# A nanobody against a Pontibacillus DUF4937 protein

The binder covers a mixed surface on a DUF4937 domain-containing protein from Pontibacillus: a helical face, the strands beside it and a neighboring loop. All structures and binding effects here come from prediction, so they are plausible estimates rather than measurements.

Target: MILKRIKCHVPVNLKESFQEAQTYWSDLSEMDGFSGQFGGWDSSDLETAYIFSFWEDLSSYQKFMRNMHDRFVQNNGQERTYDGIWVTLYHRESPLVIPPFAQLETCSISHKSDLESRYVFSSINNKSHTISLAFDTTPISGEVSIQLEKSWNVERL

Starting nanobody: QVQLVESGGGLVQAGGSLRLSCAASGFTFSDSLMWWYRQAPGKEREWVAAIGGDADLKWYADSVKGRFTISRDNAKNTVYLQMNSLKPEDTAVYYCNVFVYRSRGGYQDYWGQGTQVTVSA

Modelled complex:
Amino acid sequence: MILKRIKCHVPVNLKESFQEAQTYWSDLSEMDGFSGQFGGWDSSDLETAYIFSFWEDLSSYQKFMRNMHDRFVQNNGQERTYDGIWVTLYHRESPLVIPPFAQLETCSISHKSDLESRYVFSSINNKSHTISLAFDTTPISGEVSIQLEKSWNVERL
Amino acid sequence: QVQLVESGGGLVQAGGSLRLSCAASGFTFSDSLMWWYRQAPGKEREWVAAIGGDADLKWYADSVKGRFTISRDNAKNTVYLQMNSLKPEDTAVYYCNVFVYRSRGGYQDYWGQGTQVTVSA
């Protein structure tokens, strides 16, 4: 399973445009190997957005990036809605069952490898670097807590 | 400025071997997922192999598993494709590829000029 973590810096004057552009990804639900997408705002930094996109395997992710991604971004003007973007790919050998996104309110991010978390992935660029996601928990000091935006949800069909 | 330069293509008989190289510059190579693609005449470009910035993480298309090996040398900013047990259907132009996200908004897909591989029956 591939996790794409997208971090964007969104100036206050672009937040409305970013919010709107992020609602135009619903056609992802029809892409082969797509497993879900959600995101929201960092609760402690309201100019930082996070998006998490899940793919069954690398080949499905790359087929999307090659064939469709530019069409979505160009059609919604996504590139004009932020002034910084950082993308990291993570992987996991075992598939995960993620709860229905409509039931989720918050997502906590940690990079500590010793946390007991249900949703742990390793960086494709450095296997010693991990990301762990926890939903609807009280964040630990130093963790990023994301307030999830339900209008950004894209479920697998 | 991102540059990708492929080399090592040529003519080889079926069952033979070739090693392709891709010299990369203009981006942080060790943090980048590197790809090999190929395109046969009149066909769509297809991915062949990928390697994470951590050289232990490798992926292969089903058509090349067990025959091709992707590797990288981060000190030389170079990715390799070792092609063994070559078949006539492996005949294609082989491309090195990287996908780069820029911190100032947007992304860009970079390709080399390609290297021709021809496998004779």

Numbering is sequential along each chain, not by an antibody scheme. At the start, the target's helical face, including Leu58, Gln62, Met65 and Arg66, meets the binder's framework, CDR1 and CDR3. The target loop from Ile124 to Lys127 lies against CDR1 and CDR2. Each step mutates the parent, meaning the best design so far.

## Step 1: Y101L and S103P

Together, these CDR3 mutations are expected to enhance affinity. Binder Leu101 keeps the tyrosine's contact with target Val87 and adds Ile85, an aliphatic pair suited to leucine. Pro103, which has no amide hydrogen, gives up the serine's backbone hydrogen bonds to target Gly84 and Ile85 and its packing on Trp86. Elsewhere, binder Asp54 and Gly106 gain backbone hydrogen bonds to target Ile124 and Glu79, respectively. Neither mutation can be credited alone, and both carry forward.

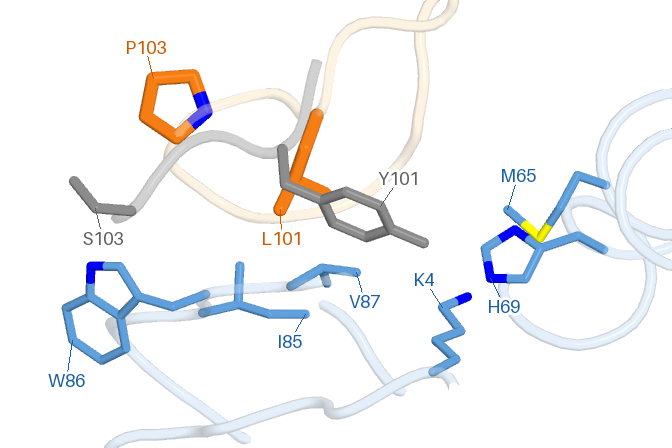
Y101L and S103P near target Ile85, Trp86 and Val87, with old side chains gray, new ones orange and target residues blue. These views use one predicted model apiece and draw its polar contacts as dashes; a bond that most other predictions lack is treated as absent in the text.

## Step 2: L33F

Computed binding goes down sharply with L33F in CDR1, and no reliable complex emerges. The parent's Leu33 sits against target Leu58 and Ile124. Phenylalanine is also hydrophobic, but its rigid ring may be too bulky for this space. Leucine stays.

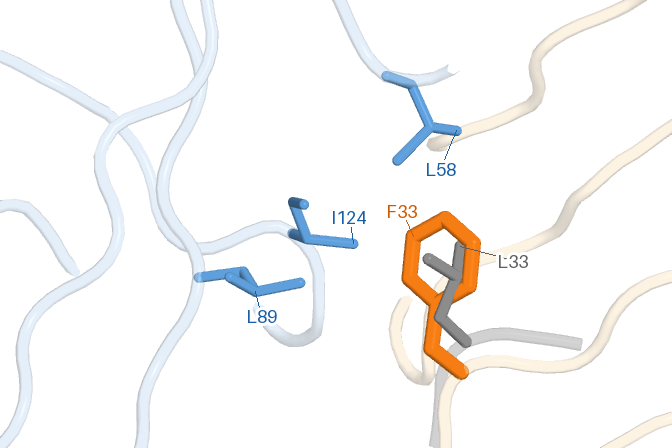
L33F beside target Leu58, Leu89 and Ile124.

## Step 3: G106R

G106R in CDR3 is expected to enhance affinity. Glycine offered target Glu79 only a backbone hydrogen bond, whereas arginine lies along it and forms a salt bridge. Complementing this acidic side chain probably explains the gain, and Arg106 joins the parent.

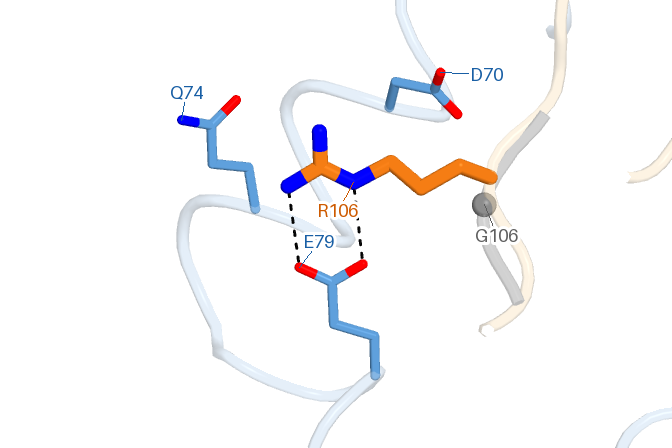
G106R with target Asp70, Gln74 and Glu79.

## Step 4: Y107L

With Y107L in CDR3, computed binding falls steeply and the binder's placement becomes uncertain. The parent's Tyr107 rests on target Met65 and His69. Leucine may fit this helical surface poorly, though there is no dependable structure to show how. The mutation is dropped.

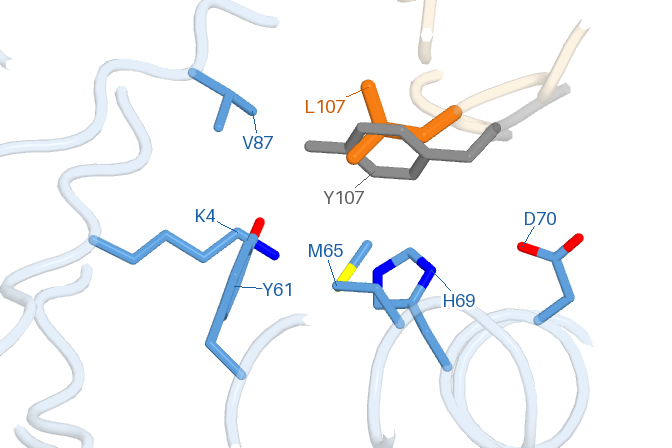
Y107L near target Tyr61, Met65, His69 and Asp70.

## Step 5: A50R and R104E

This pair is expected to reduce affinity greatly, leaving no credible binding mode. Ala50 in CDR2 only grazes target Leu58, so arginine brings bulk and charge toward a hydrophobic spot. Arg104 in CDR3 bonds through its backbone to target Tyr82, and glutamate reverses its charge near acidic target residues. Either could be responsible, and neither is kept.

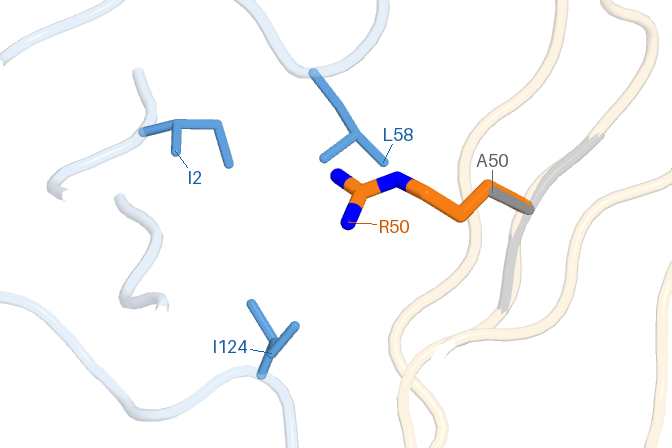
A50R, overlaid on the parent's pose, near target Ile2, Leu58 and Ile124.

## Step 6: L33I and L57Y

Computed binding goes up with L33I in CDR1 and L57Y in CDR2. Ile33 preserves the packing on target Leu58 and Ile124 without adding volume. Tyr57 retains the leucine's contacts with target His91 and Ile124 and also reaches Lys127, whose long side chain can lie against a ring. That extra coverage may help, but the effects are not separated. Both enter the parent.

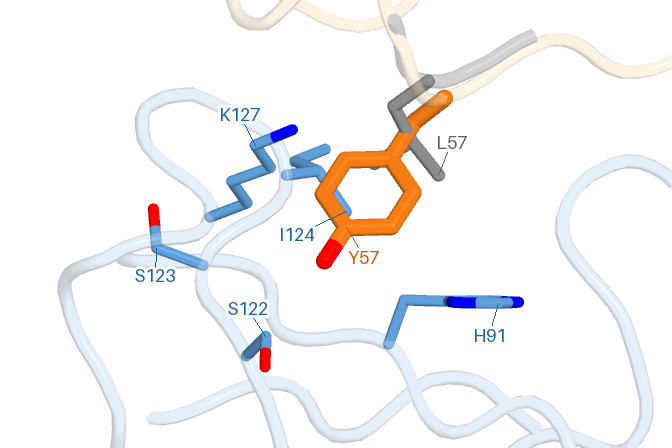
L57Y among target His91, Ser122, Ser123, Ile124 and Lys127.

## Step 7: W35Y and D109E

W35Y in CDR1 and D109E in CDR3 are expected to reduce affinity. Tyr35 touches target Leu58 and Gln62 as tryptophan did, and Glu109 keeps the salt bridge to target Arg66 while adding packing. Binder Asn97 switches its hydrogen bond from Arg66 to Gln62, which binder Tyr37 now also engages. These contacts do not clearly explain the decline. The parent stands.

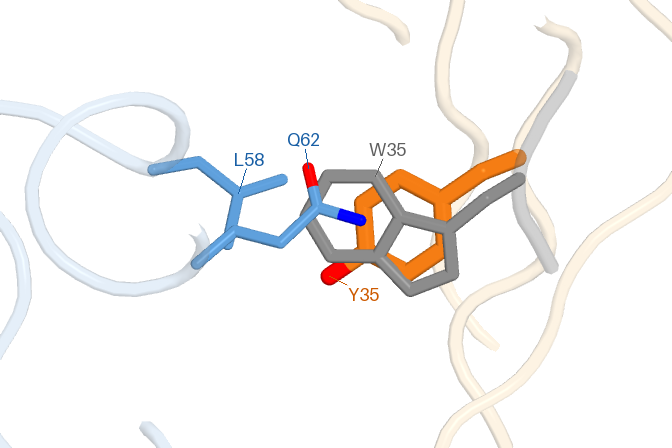
W35Y against target Leu58 and Gln62.

## Step 8: S30Y and N97Y

Computed binding goes down for this pair. Position 30 in CDR1 hardly reaches target Asn125 as either serine or tyrosine. In CDR3, Tyr97 trades the asparagine's hydrogen bond to target Arg66 for packing on it and a bond to Gln62. Arg66 meanwhile loses its contact with binder Phe99 and its salt bridge to binder Asp109, suggesting that the ring disturbs this network. Both mutations are discarded.

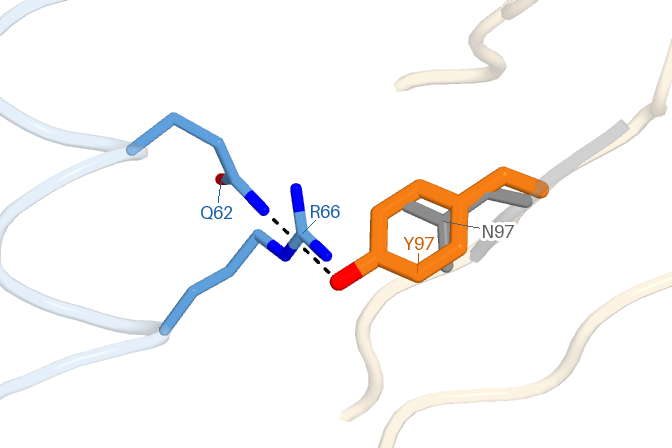
N97Y beside target Gln62 and Arg66.

## Step 9: A50W and Y107R

A large loss of affinity is predicted for A50W with Y107R, and the complex cannot be placed reliably. Tryptophan may overfill the space between binder Ala50 and target Leu58. Arginine removes the ring that rests on target Met65 and His69 and adds positive charge near Arg66. The cause remains unresolved, and the parent is unchanged.

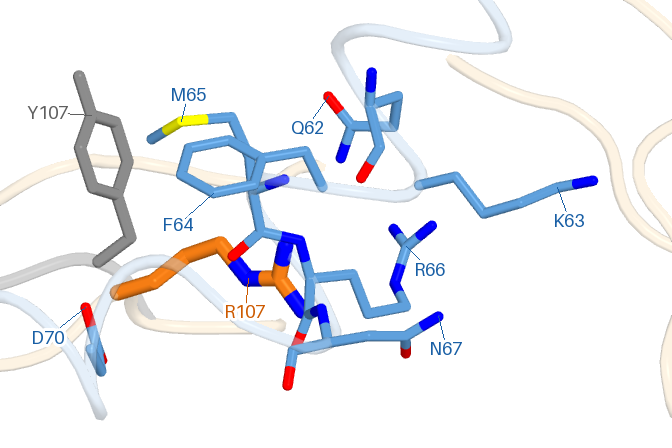
Y107R, overlaid on the parent's pose, near target Met65, Arg66 and Asp70.

## Step 10: D54W

D54W in CDR2 is expected to reduce affinity. Asp54 pairs backbone to backbone with target Ile124 and Asn125 and also bonds to the backbone of Lys127. Tryptophan holds on to Asn125 and Asn126 but loses the links to Ile124 and Lys127, although binder Asp56 picks up a bond to the Lys127 backbone. A small hydrogen-bond acceptor seems to suit this loop better, so aspartate remains.

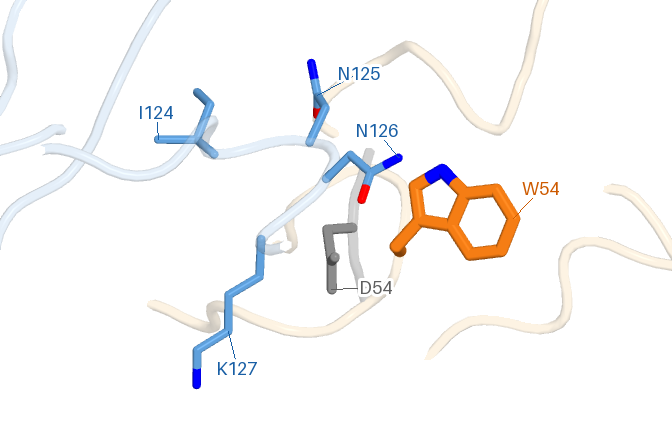
D54W along the target loop from Ile124 to Lys127.

## Step 11: N97Q and L101R

Computed binding drops heavily with these CDR3 mutations, and no convincing pose is found. Glutamine lengthens the side chain that hydrogen-bonds to target Arg66, while arginine puts a charge where Leu101 meets hydrophobic target Val87. The latter looks the harsher change, but it is not tested alone. Neither carries forward.

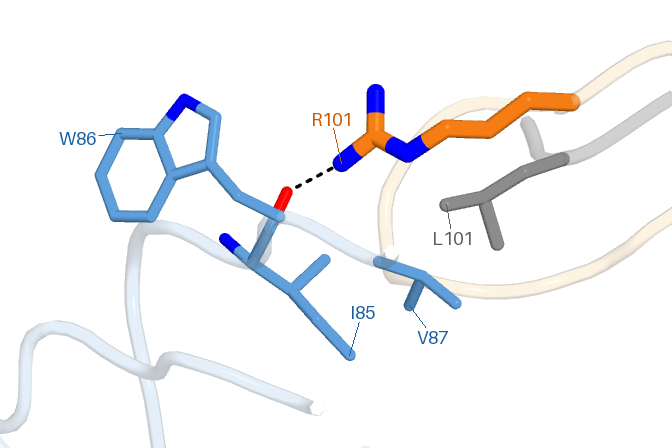
L101R near target Ile85, Trp86 and Val87.

## Step 12: G53T and Y107L

This combination is expected to reduce affinity severely, with the binder's position left in doubt. Gly53 in CDR2 makes backbone hydrogen bonds to target Ile124 and Asn125, a close approach that threonine could hinder. However, Y107L alone was similarly damaging in step 4, so little can be concluded about G53T. Both are set aside.

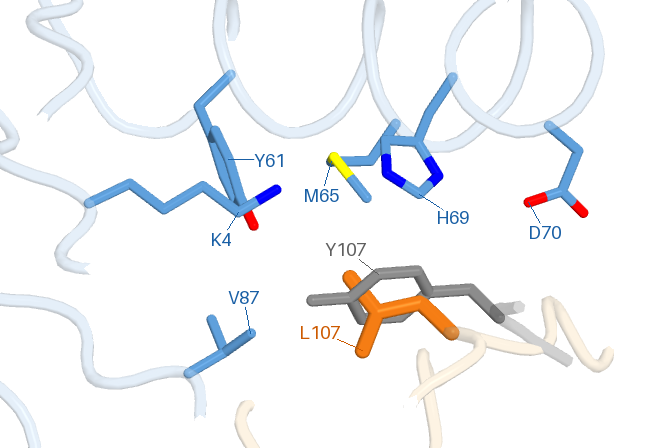
Y107L near target Met65, His69 and Val87.

## Step 13: D31L and L101F

For D31L in CDR1 with L101F in CDR3, computed binding goes far down and no trustworthy complex forms. Asp31 bonds to target Asn125 through its backbone, which leucine could in principle also do. Phenylalanine might crowd target Val87, yet the starting design accommodated tyrosine there. The old contacts give no clear explanation, and the parent is retained.

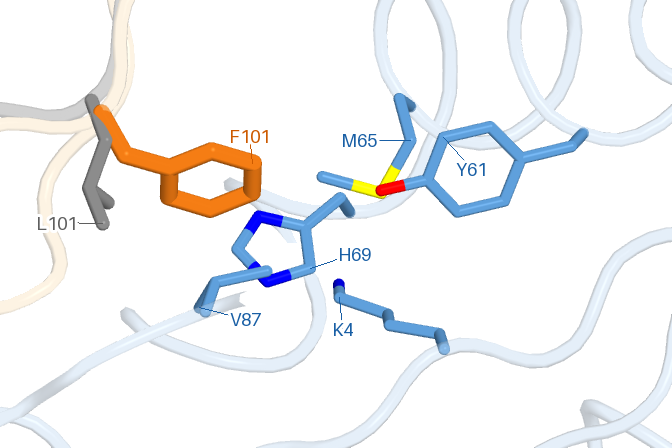
L101F, overlaid on the parent's pose, near target Tyr61, Met65 and Val87.

## Step 14: Y57V and Y107I

Predicted affinity is about the same with Y57V and Y107I. Val57 still touches target His91 and Ile124 but not Lys127. Ile107 keeps target Met65, loses His69 and gains a backbone hydrogen bond to Asp70. Binder Tyr37 gains a bond to target Gln62, while binder Ile33 leaves Leu58. Position 107 can therefore do without a ring in this setting, though the contacts do not explain why isoleucine is tolerated when leucine is not. The parent keeps both tyrosines.

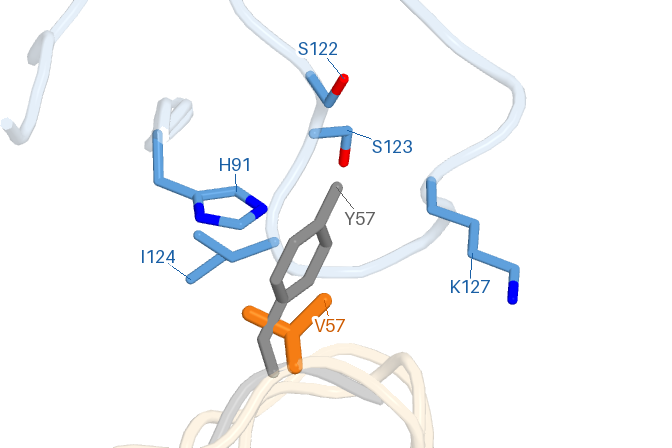
Y57V near target His91, Ile124 and Lys127.

## Step 15: S32N and W59Y

S32N in CDR1 and W59Y in CDR2 are expected to enhance affinity. Like serine, Asn32 merely brushes target Asn125. Tyr59 keeps the tryptophan's packing on target Leu58 and exchanges Ile124 for His91, with which it both packs and hydrogen-bonds. A ring with a polar tip plausibly suits this mixed patch, although its contribution is not isolated. Both mutations carry forward.

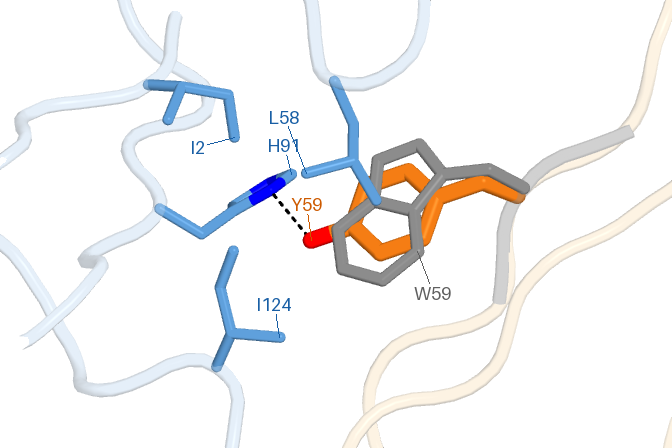
W59Y with target Ile2, Leu58, His91 and Ile124.

## Step 16: Y59R and R104M

Computed binding changes little with Y59R and R104M. Arg59 replaces the contacts to target Leu58 and His91 with a salt bridge to Glu93. Met104 keeps the backbone bond to target Tyr82 and packs on Tyr82 and Asp83, but loses the arginine's bond to the Glu79 backbone. Binder Tyr57 gains target Leu58 while losing Ser122 and Lys127. These exchanges may roughly cancel, and the parent stays.

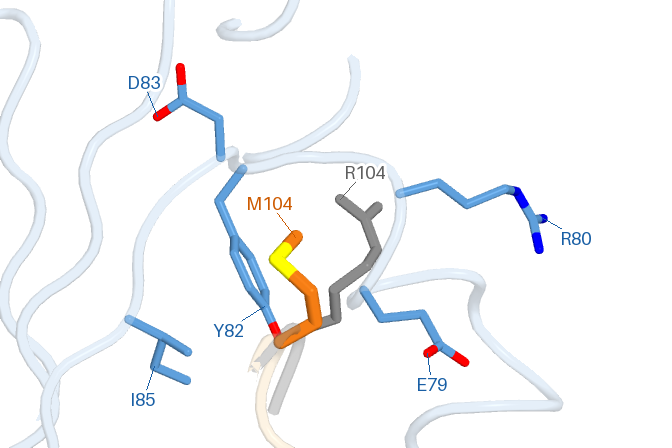
R104M near target Glu79, Tyr82 and Asp83.

## What this target wants from a binder

The best design comes from step 15 and carries S32N, L33I, L57Y, W59Y, Y101L, S103P and G106R. Its interface is modelled with confidence, and its predicted binding is far better than that of the start.

Final nanobody: QVQLVESGGGLVQAGGSLRLSCAASGFTFSDNIMWWYRQAPGKEREWVAAIGGDADYKYYADSVKGRFTISRDNAKNTVYLQMNSLKPEDTAVYYCNVFVLRPRGRYQDYWGQGTQVTVSA

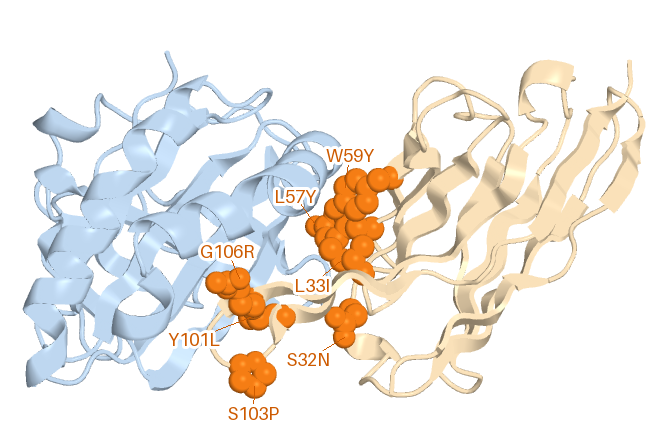
The final complex, with the target pale blue, the binder pale orange and side chains that differ from the start as orange spheres.

The predictions favor aliphatic side chains at binder positions 33, against target Leu58 and Ile124, and 101, against Val87. Aromatic residues cover the helical face through binder Trp35, Tyr37, Trp47, Phe99, Tyr107 and Trp111. Tyrosines at 57 and 59 suit the patch around target His91, though both are replaceable in particular combinations.

Among polar contacts, the predictions favor arginine at binder position 106 opposite target Glu79, and Asn97 and Asp109 around target Arg66. Binder Gly53 and Asp54 follow the backbone of the Asn125 loop, with Asp56 pairing with target Lys127.

The clearest changes to avoid are phenylalanine at binder position 33, tryptophan at 54 and leucine at 107, each predicted to weaken binding on its own. Bulky residues at 50, longer ones at 97 and arginine at 101 also look unfavorable, but that evidence comes only from paired mutations.